# Designing a minibinder for the loops of a DUF3892 domain

The site on this DUF3892 domain-containing protein from Chloroflexota is built almost entirely from loops, where exposed backbone, charged side chains and nonpolar groups lie close together. A binder has to cover the nonpolar surface while compensating any polar group that it separates from water. The starting point is a helical minibinder of 85 residues. All structures and outcomes here are computed rather than measured, so every effect on binding is a prediction.

Target sequence: MAKKFDGVIEAVRYKNGQITIVRAFERRGATFSDRVLLDRKEFLERLKKGQRYVIGKRTELLASTFEVQEKSVQVLEQNGGEIISTRPDADHDELEQAPVF

Starting binder sequence: SIMKELIILFFTLVELKIYARKQIEKYELKGNYKKVEKLKKYKEIFYELINELGEEYGISVDYEYRKEVRKPTLYYFNIFKKFLN

Modelled complex:
Amino acid sequence: MAKKFDGVIEAVRYKNGQITIVRAFERRGATFSDRVLLDRKEFLERLKKGQRYVIGKRTELLASTFEVQEKSVQVLEQNGGEIISTRPDADHDELEQAPVF
Amino acid sequence: SIMKELIILFFTLVELKIYARKQIEKYELKGNYKKVEKLKKYKEIFYELINELGEEYGISVDYEYRKEVRKPTLYYFNIFKKFLN
């Protein structure tokens, strides 16, 4: 049984090698929200609360569904800072397979 | 069965909610703010009904029967979306 996700990241913005904004759909009760923009602070807050985000896209047929990657986004501690990545061994911010906008 | 019909209703409402957002954006660009307000009220009602079905019957967008109910959902969605045009 595939693990449920709380959010889908459809696109990401970087500045100076760091994630600054993600465009996402977030679970709100029985369904997902409209598209939302989360800045780095907001995104970190969600991840630290244990919310599971995956990279994906809304499907065109029955737009209530998503095609998603199995890897979830993680927060990693490095040199007193935080790294946001889909790679468990990352040394920099990176959301694999997420389009940049 | 009644459960299958509730699942079809649930997913029809989800599709209508998403379409309402699309129509809101369309009419915002056209400056038809009266239509925008009406569409926002519809979207809010769809959200409320979706969540009531979720709470009452344990249905969510993760429900495995989606493939079995796809055709009826599209059928009703295409009928009801005309009220959002």

Each variant is made from the running best and compared with it.

## S60D

Binder Ser60 sits in a loop, resting against target Ala30. Changing it to aspartate is predicted to be harmful. Asp60 keeps that contact and forms a salt bridge with target Lys4, while binder Tyr47 gains contact with target Arg28. The new ion pair may not repay the cost of partly desolvating a carboxylate.

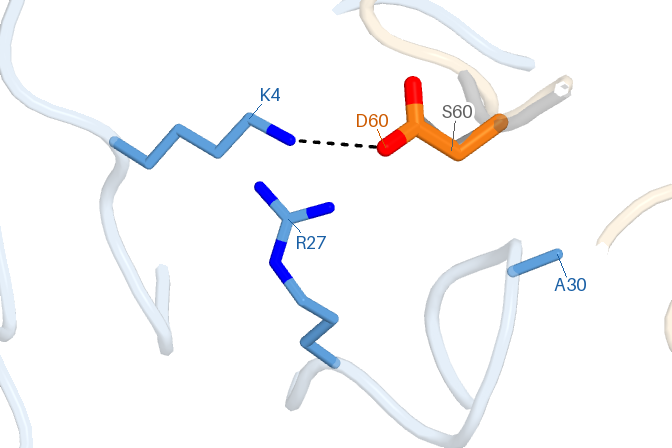
S60D near target Lys4, Arg27 and Ala30, with the old side chain gray, the new one orange and target residues blue. Each close-up shows one of several predicted models, with close polar atoms joined by dashes; a bond that most other predictions lack is treated as absent in the text.

## I18Q

In the binder's first helix, Ile18 lies against target Arg58 and Ala63. Glutamine here is predicted to be harmful. It retains only the Ala63 contact, although binder Tyr47 again reaches target Arg28. A polar amide probably suits this patch less well than a hydrocarbon does.

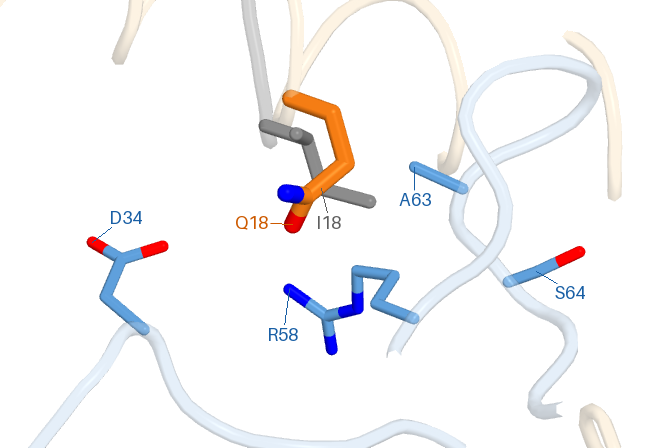
I18Q with target Asp34, Arg58, Ala63 and Ser64.

## K17S

Neighboring binder Lys17 touches target Thr31 and hydrogen-bonds to the backbone of target Phe32. Shortening it to serine is predicted to be very harmful, and no reliable binding pose emerges. Serine is probably too short to reach that backbone.

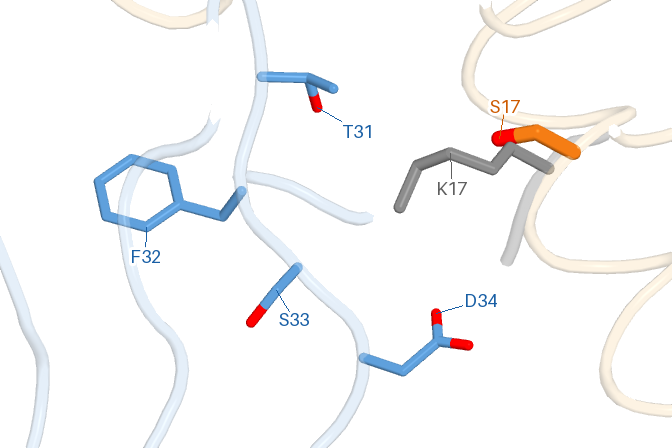
K17S with target Thr31, Phe32, Ser33 and Asp34.

## K17Y

Tyrosine next replaces the same lysine beside target Thr31 and Phe32. This change is also predicted to be very harmful, leaving the binder's placement uncertain. Size alone seems insufficient, since a rigid, neutral ring cannot mimic a flexible chain with a charged tip.

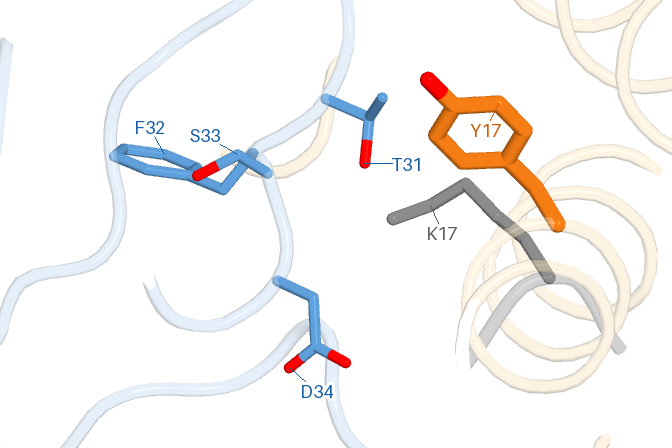
K17Y with target Thr31, Phe32, Ser33 and Asp34.

## Y47S

From the binder's second helix, Tyr47 also meets target Thr31 and hydrogen-bonds to the Phe32 backbone. A serine in its place is predicted to be very harmful. The complex cannot be modeled with confidence, plausibly because serine supplies neither the ring's surface nor its reach.

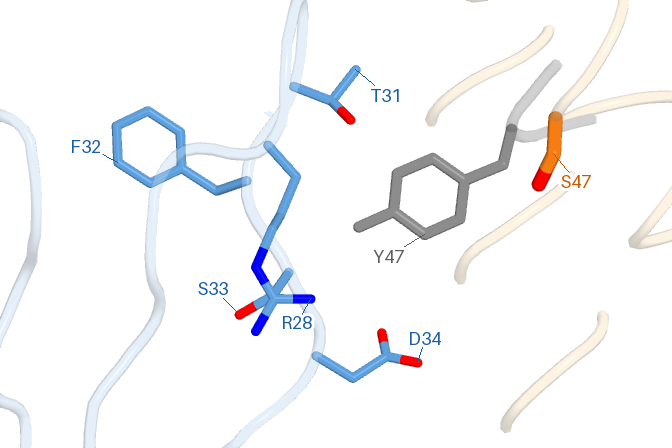
Y47S with target Arg28 and Thr31 through Asp34.

## F10R

Binder Phe10, in the first helix, covers target Ala30. The change to arginine is predicted to be very harmful and yields no dependable pose. A charged guanidinium group is probably a poor partner for alanine's methyl group.

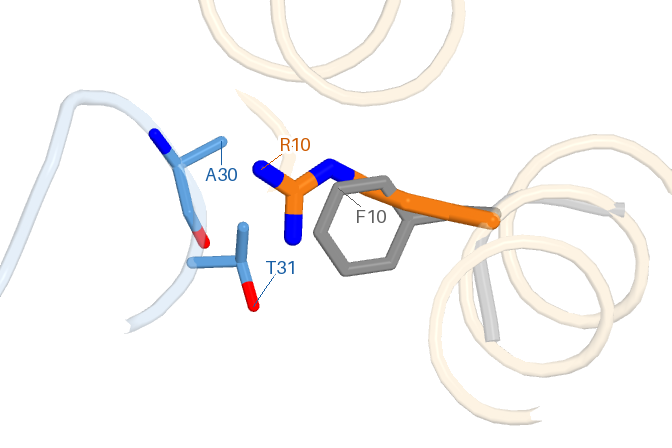
F10R laid onto the earlier design's pose, with target Ala30 and Thr31.

## Y47H

This variant puts histidine in place of binder Tyr47, which contacts target Thr31 and the Phe32 backbone. The effect is predicted to be very harmful, again without a convincing bound arrangement. Together with the serine result, this suggests that tyrosine's length and hydroxyl matter beyond simply having a ring.

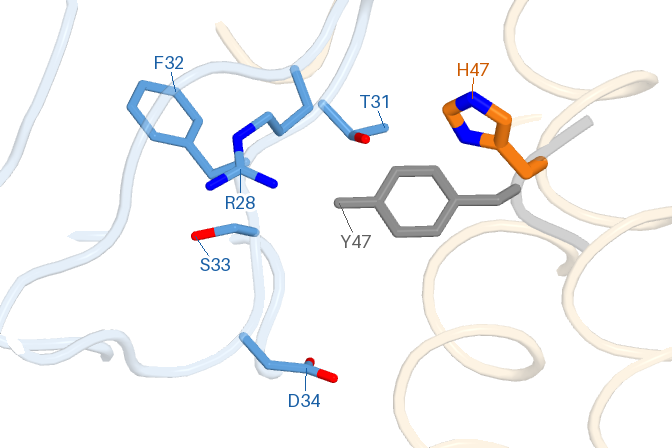
Y47H with target Arg28 and Thr31 through Asp34.

## I18S

Serine replaces binder Ile18 at its contact with target Arg58 and Ala63. The change is predicted to be harmful. Ser18 makes no lasting contact with the target, and binder Val14 parts from target Ser64, though binder Tyr47 picks up target Arg28. As with glutamine, lost nonpolar packing is the likely cost.

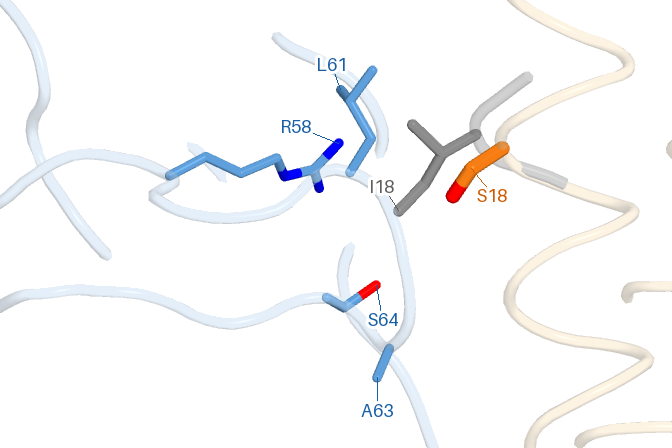
I18S with target Arg58, Leu61, Ala63 and Ser64.

## R21K

Farther along the first helix, binder Arg21 leans on target Asp34. Lysine at this position is predicted to be very harmful, and the binder finds no well-defined pose. The positive charge is preserved, and the original contact does not explain so large an effect.

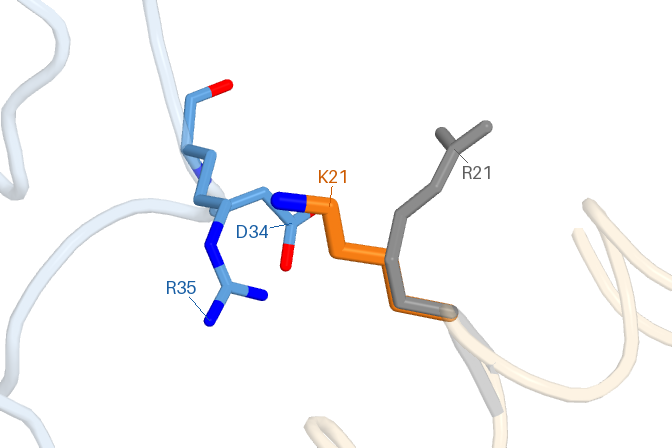
R21K laid onto the earlier design's pose, with target Asp34 and Arg35.

## R21Q

The same arginine beside target Asp34 now becomes glutamine. This is predicted to be helpful, and the variant replaces the starting design as the running best. Gln21 still lies against Asp34, so the contact apparently needs no positive charge. A neutral amide might ease repulsion from binder Lys17 and Lys43, but the contacts do not establish a cause.

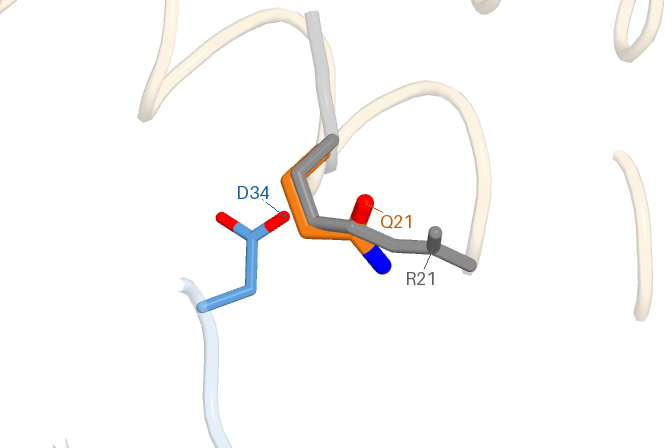
R21Q with target Asp34.

## K17I

In the new running best, binder Lys17 hydrogen-bonds to the target's Phe32 backbone and sits near the like charge of target Arg58. Exchanging it for isoleucine is predicted to be very harmful. Ile17 only grazes target Asp34, and its side chain cannot donate a hydrogen bond. That loss probably outweighs any relief from repulsion.

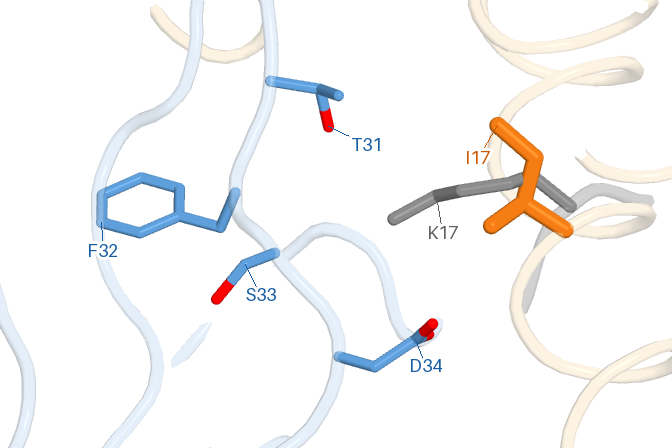
K17I with target Thr31, Phe32, Ser33 and Asp34.

## E15Y

Binder Glu15, in the first helix, touches target Leu62 and hydrogen-bonds to the backbone of target Ala63 and Ser64, as well as the Ser64 side chain. Tyrosine here is predicted to be harmful.

The ring merely brushes Leu62, and the pose shifts. Binder Phe11 and Val14 move onto target Leu62, with Val14 leaving target Ser64. Binder Ile18 trades target Arg58 for Leu61, and binder Lys17 loses its bond to target Phe32. The bulky ring may fit only at the expense of contacts elsewhere.

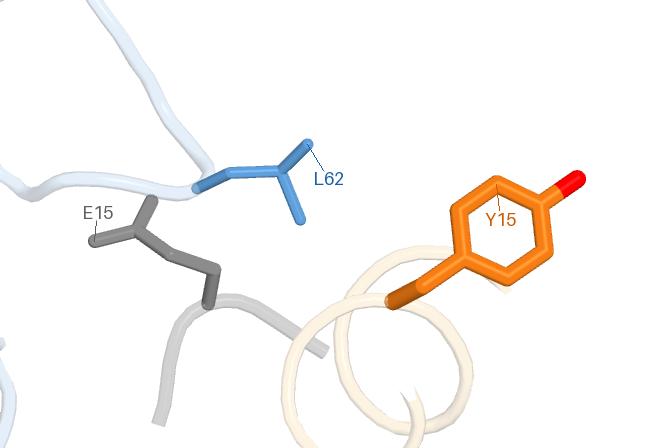
E15Y with target Leu62, showing the old binder laid onto the new pose.

## S60D with Gln21 present

Binder Ser60, still against target Ala30, is changed to aspartate again. This time it is predicted to be harmless but no real gain, so serine stays. Asp60 touches Ala30 and pairs with target Lys4 as before, and these contacts do not explain the different outcome.

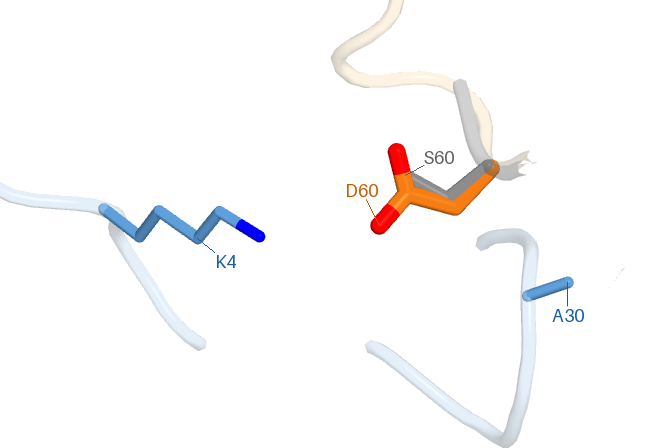
S60D with target Lys4 and Ala30.

## E15K

Lysine reverses the charge of binder Glu15, which contacts target Leu62 and hydrogen-bonds to target Ala63 and Ser64. The reversal is predicted to be helpful and joins R21Q in the running best.

Lys15 gives up those hydrogen bonds but, unlike tyrosine, stays packed against Leu62. Binder Ile18 and Phe77 also meet that leucine, and binder Arg70 forms a salt bridge with target Glu60. Meanwhile, binder Val14, Ile18 and Asp62 lose contact with target Ser64, Arg58 and Lys4, respectively. Fuller burial of the leucine and the new ion pair probably outweigh the losses.

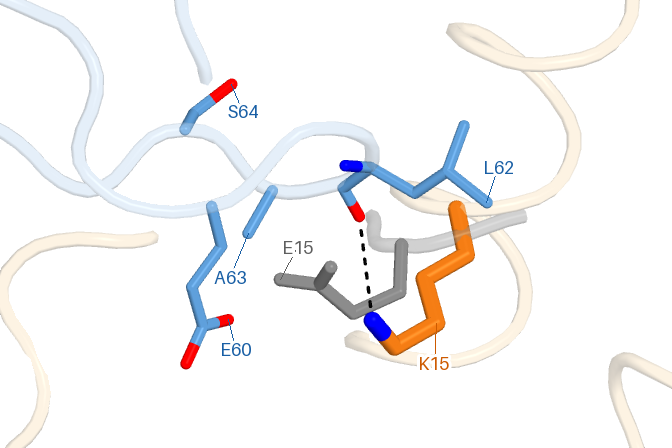
E15K with target Glu60, Leu62, Ala63 and Ser64.

## R66K

Binder Arg66 lies in a loop and has no persistent partner on the target. A swap to lysine is predicted to be harmless, with no clear benefit, and is not kept. Lys66 is equally uninvolved, which likely explains the lack of effect.

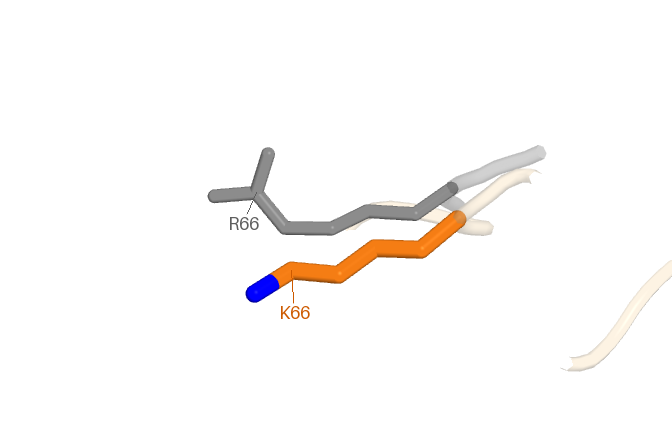
R66K, with no target residue close enough to be drawn.

## I18F

Binder Ile18 now rests on target Leu62 and Ala63. Enlarging it to phenylalanine is predicted to be helpful, and the change is carried forward. The ring keeps both contacts and adds target Ser33 and Ser64, while binder Lys15 gains a hydrogen bond to the backbone of target Leu61. A larger nonpolar group appears to fill the space between the two target loops.

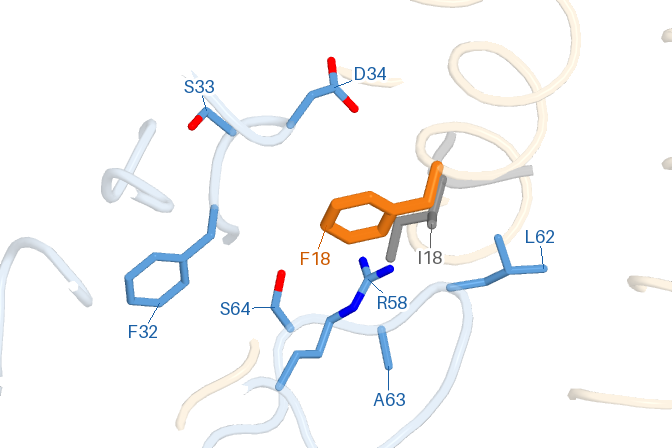
I18F with target Phe32 through Asp34, Arg58 and Leu62 through Ser64.

## F10M

Methionine takes the place of binder Phe10 over target Ala30. The change is predicted to be harmful, so phenylalanine stays. Met10 makes only glancing contact with Ala30, and binder Lys15 loses its hold on target Leu61 and Leu62. With arginine also disfavored, the broad, rigid ring seems to help seat the first helix.

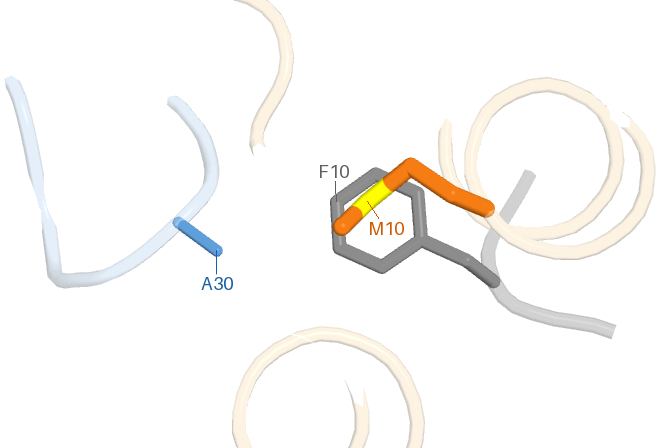
F10M with target Ala30.

## E15K, I18F and R21Q together

The best design overall carries E15K, I18F and R21Q. Together they are predicted to be very helpful relative to the start, and the interface is modeled with confidence.

Final binder sequence: SIMKELIILFFTLVKLKFYAQKQIEKYELKGNYKKVEKLKKYKEIFYELINELGEEYGISVDYEYRKEVRKPTLYYFNIFKKFLN

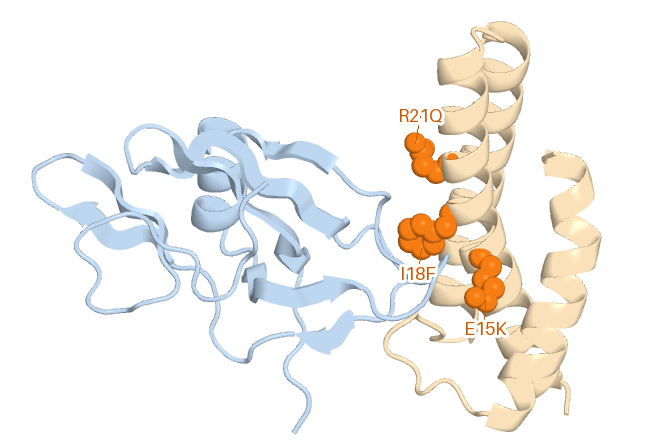
The whole final complex, with the target pale blue, the binder pale orange and the side chains that differ from the start as orange spheres.

## What this target wants from a binder

Along the target loop from Arg27 to Asp34, the predictions favor backbone hydrogen bonds flanked by aromatic packing. Binder Asn51 and Val61 bond to the backbone of target Ala30, and binder Lys17 to that of target Phe32. Binder Phe10 covers Ala30, while binder Tyr47 ends up against target Arg28 and Thr31, without its earlier hydrogen bond. Salt bridges join binder Lys17 and Lys43 to target Asp34, and binder Asp62 to target Arg27. At binder position 21, neutral glutamine is favored over either basic residue.

Around target Leu62, the predictions favor enclosure by binder Lys15, Phe18, Tyr19 and Phe77. Position 15 does best with a flexible, positive side chain, and position 18 with a large nonpolar ring that touches both loops.

The predictions argue against replacing binder Phe10, Lys17 or Tyr47, placing polar residues at position 18, or putting tyrosine at 15 or lysine at 21. They also give no reward for an added salt bridge from binder position 60 to target Lys4.